Engineer: The target is a plasmid stabilization protein from Moraxella: MSTHSVYGVIYTQTAQDDLEQIALFYAQTADLTVVELILGRIDSAVMTLEQMPRRCQAVQFDTKGRDIRKLSIPKTPIIAYFEIIQQTVYILKIEHGKADQRHLFEYL

The starting binder is a nanobody, with both chains numbered sequentially: QVQLQESGGGLVQAGGSLRLSCAASGHTSSIQTVGWFRQAPGKEREFVGAILWNFPVASYADSVKDRFTISRDNAKNTVYLEMNNLKPEDTAVYYCAAKDYSGYGSGDEGVYAYWGQGTQVTVSS

The predicted pose of the binder on its target:
Amino acid sequence: MSTHSVYGVIYTQTAQDDLEQIALFYAQTADLTVVELILGRIDSAVMTLEQMPRRCQAVQFDTKGRDIRKLSIPKTPIIAYFEIIQQTVYILKIEHGKADQRHLFEYL
Amino acid sequence: QVQLQESGGGLVQAGGSLRLSCAASGHTSSIQTVGWFRQAPGKEREFVGAILWNFPVASYADSVKDRFTISRDNAKNTVYLEMNNLKPEDTAVYYCAAKDYSGYGSGDEGVYAYWGQGTQVTVSS
């Protein structure tokens, strides 16, 4: 029998603001059903980080020594960025995947 | 699990306004969407509109768009349906319902797990 570490998963205020902007964006361009689907996919994927969150690739740009990783949200163009501190995964940003990643963290 | 209770129904003259409330209790953190449905006598229950529990995002059936507004006060765990310019064809029992993240289709009553008992709205000519 193996034991597994279980991590807490917390959306930071910035990530919560990102979720609201995503919801508002899709509400303007699609119906509420699509908004529900997108938000559900984000939450389902993010909660998998409760187990083995270090499986996700670290970002390739300079993070000033932080170990920031990314998670692609299945069936969406959305990426969640997170870091792990002790036994907690902190969701730092959630956005569409073609954004310039280096500028996203200059203000964190 | 989740309990819903509507209030605010009544008799109103055509052209008038009425605001319904849907108070939620229990495990409200599981709620994704609150929907409003209505059923007139002898007719199937129909979708009126829905709002996300955690974001100010709502949608409406075409028949009530521009006249009805859904809002929420999460400090009170309450969703409101504000009905303006009421017409006799708006006469119905109005239900609020809640769904979690396991279903899709905010206009599909089949995805809503929790239902209130309904409140009567009667619009006279």

Analyst: All structures and binding outcomes here are computed predictions, not measurements.

Engineer: In the first round, does the binder attach better after A58S and S106A?

Analyst: Yes, it is predicted to attach better, and the pair becomes the baseline. Binder position 58, in CDR2, has no steady target contact before or after. In CDR3, A106 rests against target L32 and hydrogen-bonds through its backbone to target E36, as the serine does. A methyl group may suit that leucine better than a hydroxyl, but neither substitution can be credited alone.

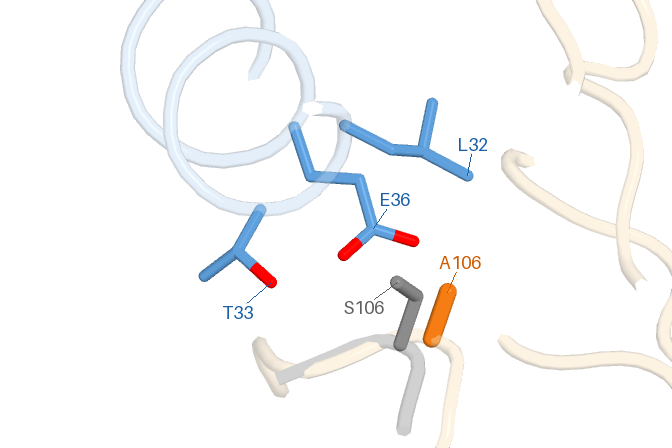
S106A beside target L32, T33 and E36, with the old side chain gray, the new one orange and target residues blue. Here and below, any dashes link polar atoms that lie close in one sampled model; the text goes by what most predictions agree on, which may be fewer bonds.

Engineer: Q32A with Y104R would impair recognition of the target. True?

Analyst: True, predicted recognition is severely impaired, so the baseline stays. Binder Q32, in CDR1, lies against target E36 and hydrogen-bonds to its backbone, while Y104, in CDR3, covers target E36 and L37. The variant cannot be placed reliably on the target. Losing either set of contacts could be responsible.

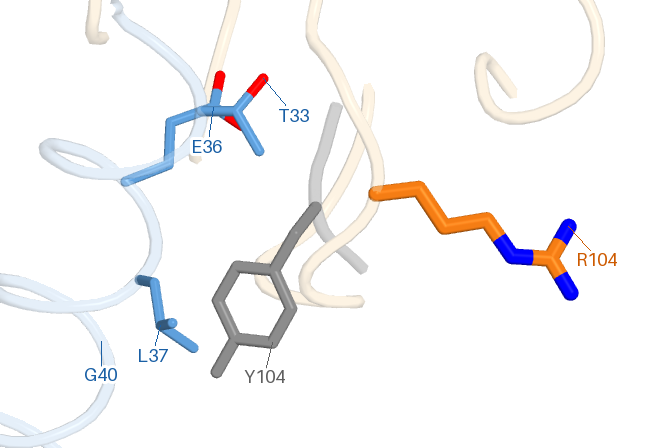
Y104R with target T33, E36, L37 and G40.

Engineer: How does F55G fare against the baseline?

Analyst: It fares far worse in the predictions and is dropped. The ring of binder F55, in CDR2, spreads across target L19, E20, A23 and L39, a largely nonpolar helical patch. Glycine has no side chain to cover it, which probably explains why no dependable binding arrangement emerges.

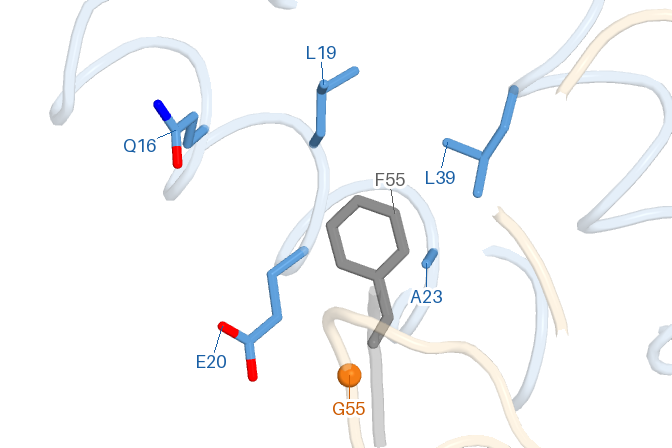
F55G with target Q16, L19, E20, A23 and L39.

Engineer: Does the binder attach better after Q32N and V111K?

Analyst: No, modelled attachment is about as before, and neither is kept. The shorter asparagine only grazes target E36 and lacks glutamine's hydrogen bond. Binder position 111, in CDR3, makes no lasting contact either way. Binder A106 gains a backbone hydrogen bond to target T33, which may offset the loss.

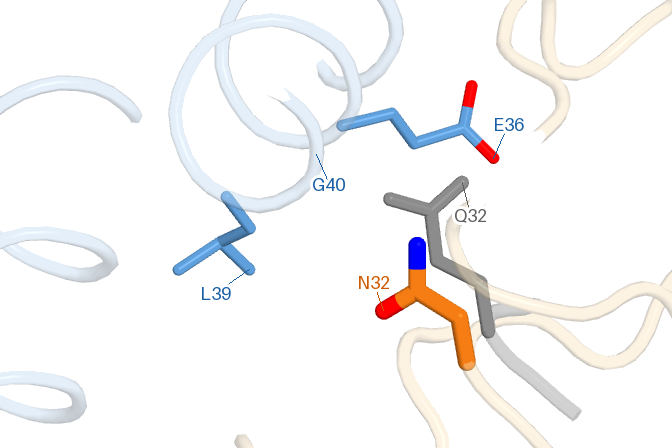
Q32N with target E36, L39 and G40.

Engineer: Would Q32L impair recognition?

Analyst: No, recognition is predicted to improve, and Q32L joins the baseline. Leucine gives up the hydrogen bond but still lies against target E36. Binder Y104 now reaches target G40, and binder A106 gains the backbone bond to target T33. This suggests that packing at binder position 32 is more useful than an amide's hydrogen bond.

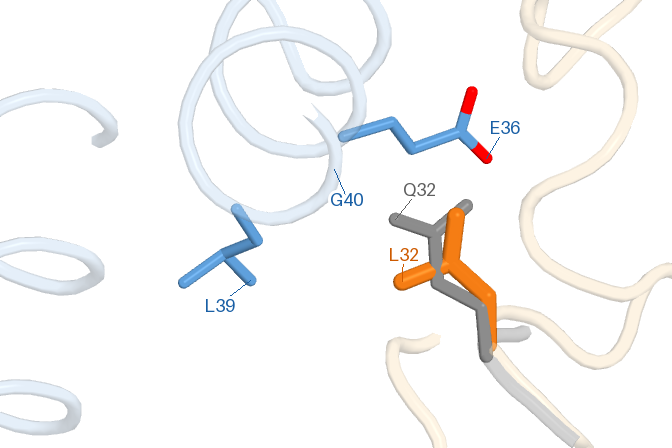
Q32L with target E36, L39 and G40.

Engineer: How does A50L compare with that baseline?

Analyst: It is predicted to fare far worse and is set aside. Binder A50, in CDR2, just brushes the target's L32, and with leucine there the complex becomes uncertain. Pairing leucines is often favorable, but this spot may lack room for the larger side chain.

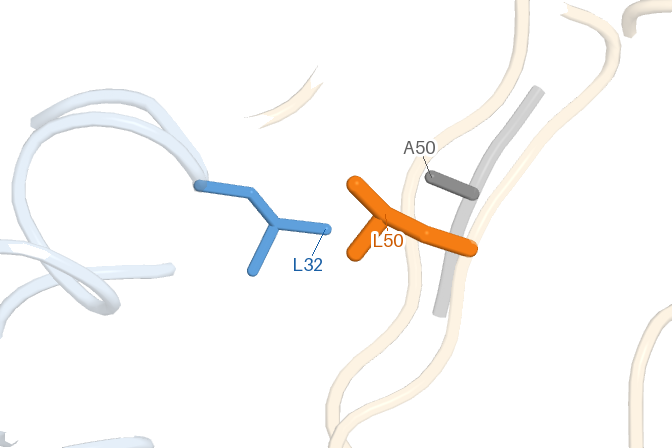
A50L with target L32.

Engineer: After V57M and K99Y, does the binder attach better?

Analyst: No, it is expected to attach much less well, so both are discarded. Binder V57, in CDR2, nestles against target A23, A27 and L32, and K99, in CDR3, forms a salt bridge with target E36. The variant has no trustworthy placement. Methionine may be too long, and tyrosine removes the positive charge, but their effects cannot be separated.

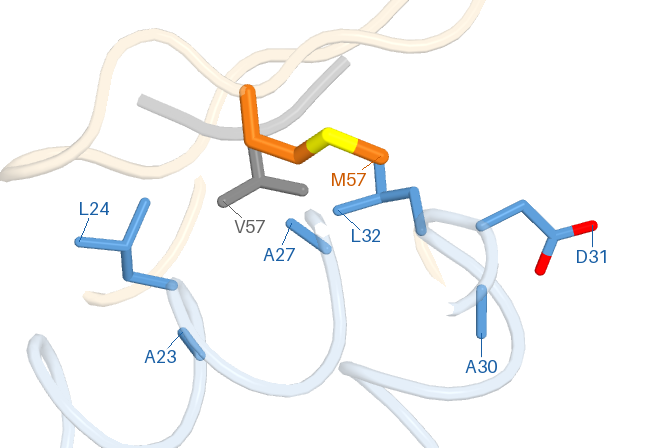
V57M with target A23, L24, A27, A30, D31 and L32.

Engineer: K99L with Y104P would impair recognition. True?

Analyst: True, computed recognition falls sharply, and the baseline holds. The pair removes the lysine that pairs with target E36 and the ring that lies over target E36, L37 and G40. Proline also restricts the backbone and could reshape CDR3. No reliable complex is available to show which matters more.

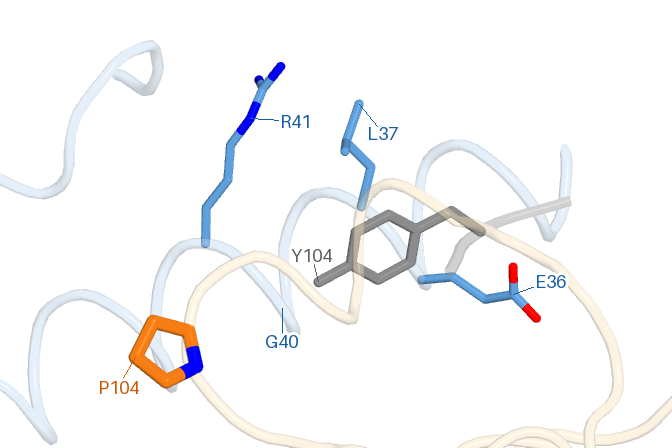
Y104P with target E36, L37, G40 and R41, the variant overlaid on the earlier design's pose.

Engineer: How does the binder fare with L32R and P56F?

Analyst: Far worse, by prediction, and neither is retained. In the baseline, binder L32 leans on target E36, while P56, in CDR2, skims target E20 and L24. Arginine could in principle pair with the glutamate, but the variant's position is too uncertain to show such a bond or to assign blame.

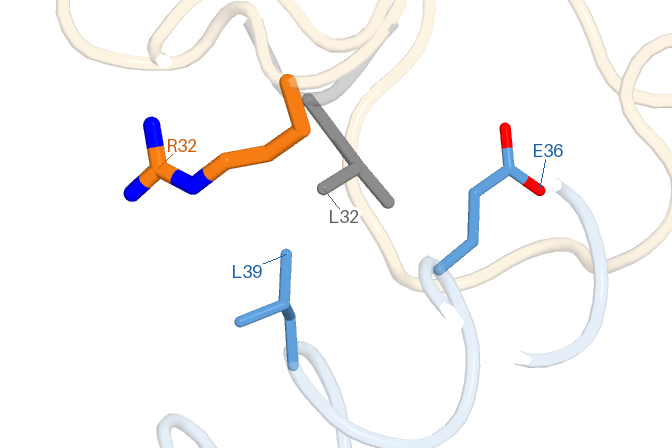
Binder L32R with target E36 and L39, the variant overlaid on the earlier design's pose.

Engineer: Do K99L and V111Q make the binder attach better?

Analyst: No, predicted attachment is about the same, and the baseline is unchanged. Leucine loses the salt bridge and scarcely meets target E36, while binder position 111 still has no steady contact. Binder V57 also loses target L32, and binder Y101 and Y104 lose target G40. The contacts don't explain why this costs so little, but the salt bridge appears dispensable, at least alongside V111Q.

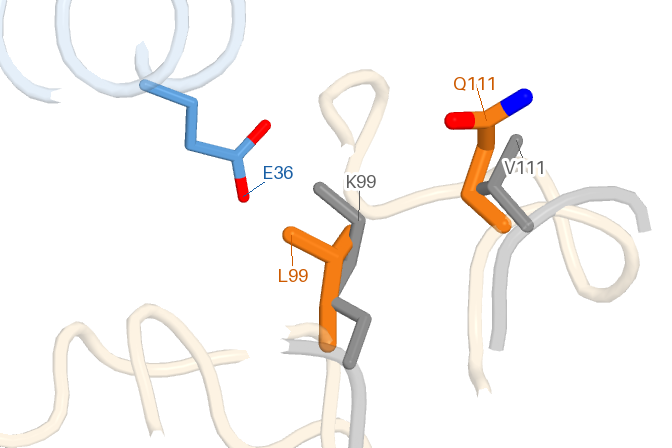
K99L and V111Q with target E36.

Engineer: Would K99L with Y104S impair recognition?

Analyst: Yes, modelled recognition is badly impaired, and the pair is dropped. No convincing complex forms. Serine is too small to replace tyrosine's coverage of target E36, L37 and G40. Since K99L is tolerated in the previous round, losing binder Y104 is the likelier cause, though the two losses may compound each other.

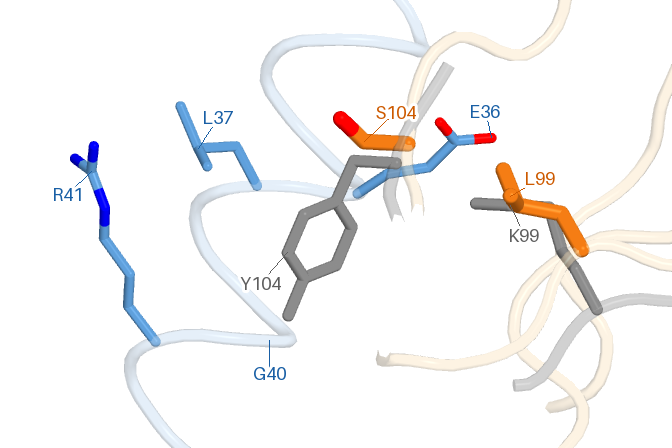
Y104S and K99L with target E36, L37, G40 and R41.

Engineer: How does A50F with S59P fare?

Analyst: It is computed to fare far worse and is not kept. Binder F50 presses against target L32 and E36, while position 59, also in CDR2, trades contact with target L32 for a faint touch on A23. The binder shifts: its L52 moves from target L32 to L39, its N54 hydrogen-bonds to target D43, its F55 exchanges target E20 for D43, and its L32 leaves target E36. Bulk at 50 or rigidity at 59 may force a poorer fit.

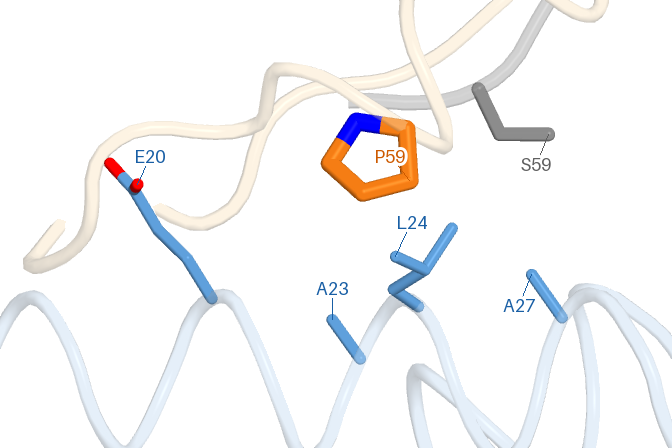
S59P with target E20, A23, L24 and A27, the old binder overlaid on the new pose.

Engineer: Does the binder attach better with P56F alone?

Analyst: No, predicted attachment is much weaker, so proline stays. Proline lightly touches target E20 and L24, whereas phenylalanine only brushes L24, and binder L52 gains target V35. These small differences don't account for so large a drop. Proline may be holding CDR2 in a useful shape.

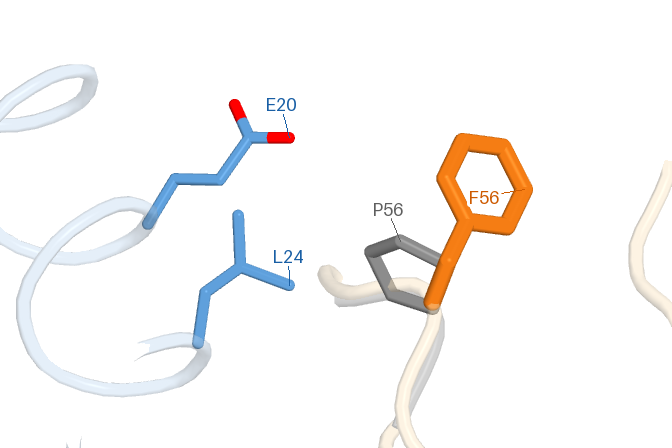
P56F with target E20 and L24.

Engineer: F55W with A106L would impair recognition. True?

Analyst: True, a large loss is predicted, and neither carries forward. Tryptophan covers the same target residues as phenylalanine: L19, E20, A23 and L39. Binder L106 sits against target L32 and E36 but lacks alanine's backbone hydrogen bonds to target T33 and E36. That loss is a plausible cause, although tryptophan's bulk may contribute.

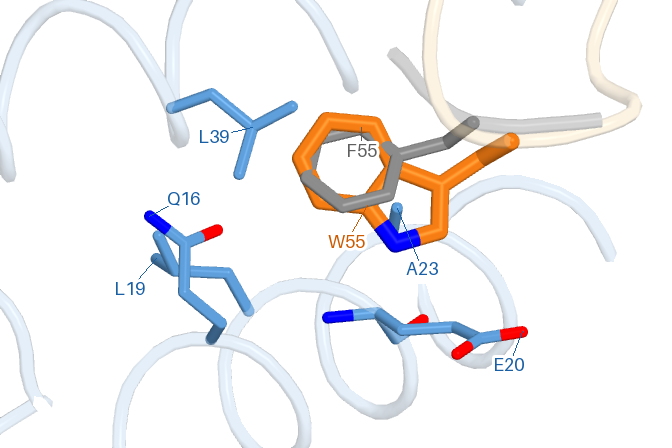
F55W with target Q16, L19, E20, A23 and L39.

Engineer: How does A106F fare by itself?

Analyst: It fares far worse in the model, so alanine remains. Phenylalanine contacts target L32 and T33, but the backbone bonds vanish again. Binder V57 also loses target A23, while binder L52 gains V35. Serine and alanine both allow backbone bonding here, so larger side chains probably push the loop away from the helix.

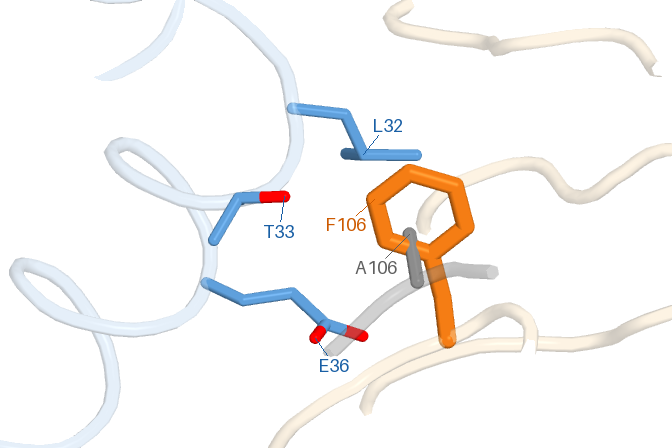
A106F with target L32, T33 and E36.

Engineer: After G107D and V111S, does the binder attach better?

Analyst: Yes, it is predicted to attach better, and both enter the baseline. Neither CDR3 position touches the target steadily, before or after. Binder K99 adds packing against target E36, while binder Y104 loses target G40. The contacts offer no clear explanation, though an indirect effect on loop shape is possible.

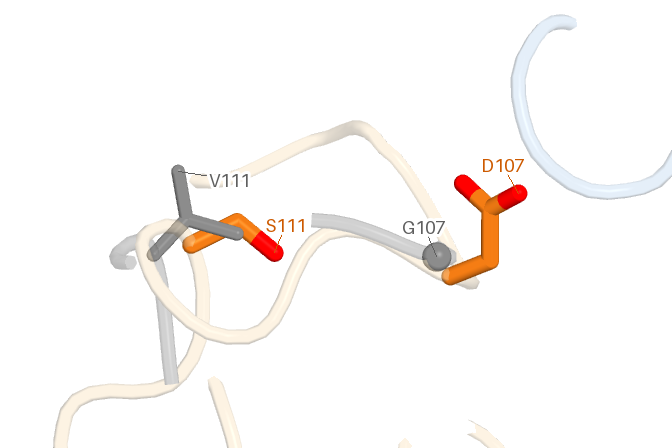
G107D and V111S, with no target residue near enough to draw.

Engineer: Would G105V impair recognition?

Analyst: Yes, recognition is expected to suffer, so glycine is kept. Binder G105, in CDR3, hydrogen-bonds through its backbone to target E36, whereas valine makes no stable contact. Its neighbor A106 also loses target L32 and the bonds to target T33 and E36, although binder T33 gains packing against target E36. The loop may need a backbone shape that branched valine resists.

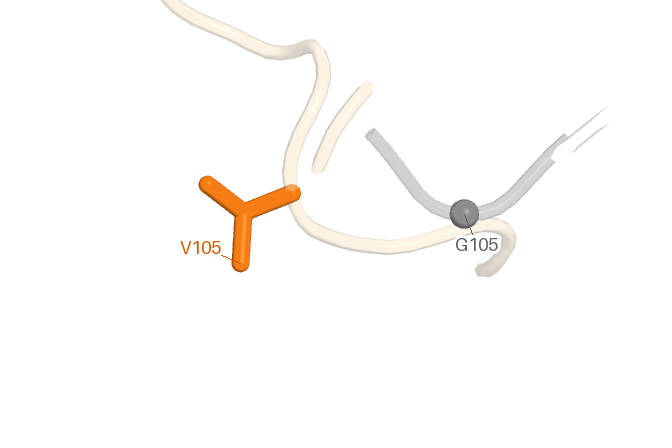
G105V, the old binder overlaid on the new pose, with no target residue near enough to draw.

Engineer: How does P56T with Y101M fare?

Analyst: The prediction is far worse, and the baseline stands. Binder P56 rests on target E20, while threonine merely grazes target L24. Binder Y101, in CDR3, spans target L39, G40 and D43, of which methionine keeps only D43. Both substitutions reduce contact, so either may contribute.

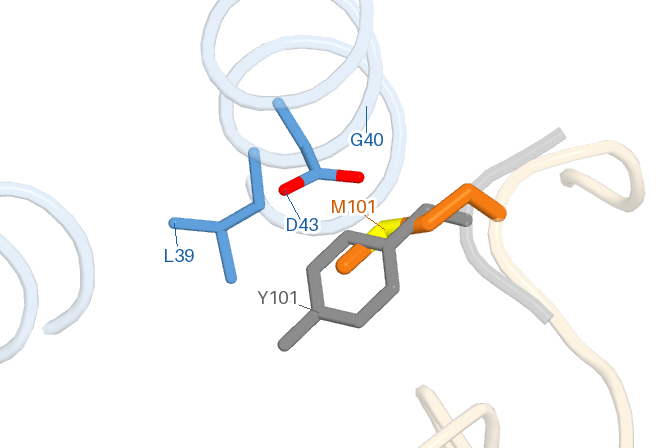
Y101M with target L39, G40 and D43.

Engineer: Does the binder attach better after Y101K?

Analyst: No, it is predicted to attach less well, and tyrosine stays. Lysine lies against target D43 and forms a salt bridge with it, but gives up target L39 and G40. The charge pair apparently does not repay the loss of the ring's broad coverage.

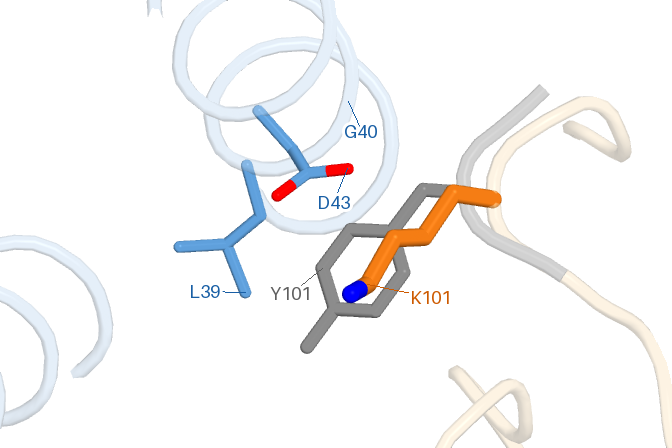
Y101K with target L39, G40 and D43.

Engineer: Which design is best overall?

Analyst: The one carrying Q32L, A58S, S106A, G107D and V111S. Its complex is confidently modelled, and it is predicted to bind far better than the start. Its sequence is: QVQLQESGGGLVQAGGSLRLSCAASGHTSSILTVGWFRQAPGKEREFVGAILWNFPVSSYADSVKDRFTISRDNAKNTVYLEMNNLKPEDTAVYYCAAKDYSGYGADDEGSYAYWGQGTQVTVSS

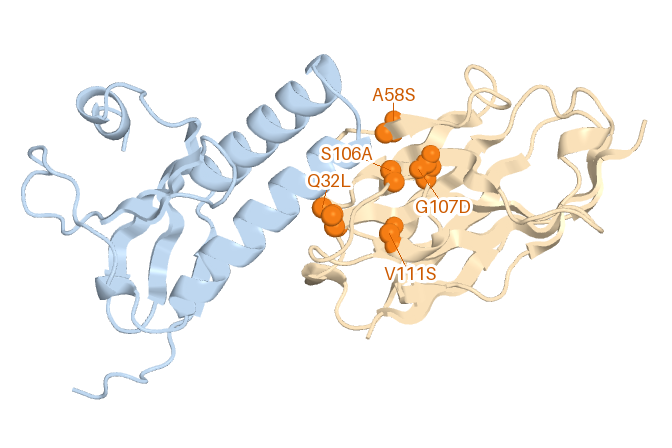
The whole final complex, with the target pale blue, the binder pale orange and side chains that differ from the start as orange spheres.

Engineer: What does this target want from a binder?

Analyst: The predictions favor aromatic side chains laid across its helices: binder F55 over target L19, E20, A23 and L39, binder Y101 over target L39, G40 and D43, and binder Y104 over target E36 and L37. The evidence for Y104 comes only from paired substitutions.

Target E36 is the polar hub, with hydrogen bonds from binder T33 and the backbone of binder G105 and A106. Glycine at 105 and a small residue at 106 seem to preserve those bonds, while the salt bridge from binder K99 appears more replaceable. Elsewhere on the binder, the predictions favor leucine at 32, proline at 56, small alanine at 50, and D107 with S111 as a pair. Binder L52 and S59 meet target L32, and binder V57 meets target A23 and A27.

They argue against adding bulk at binder positions 50, 56, 105 or 106, and against giving up the aromatic rings, even for a new salt bridge.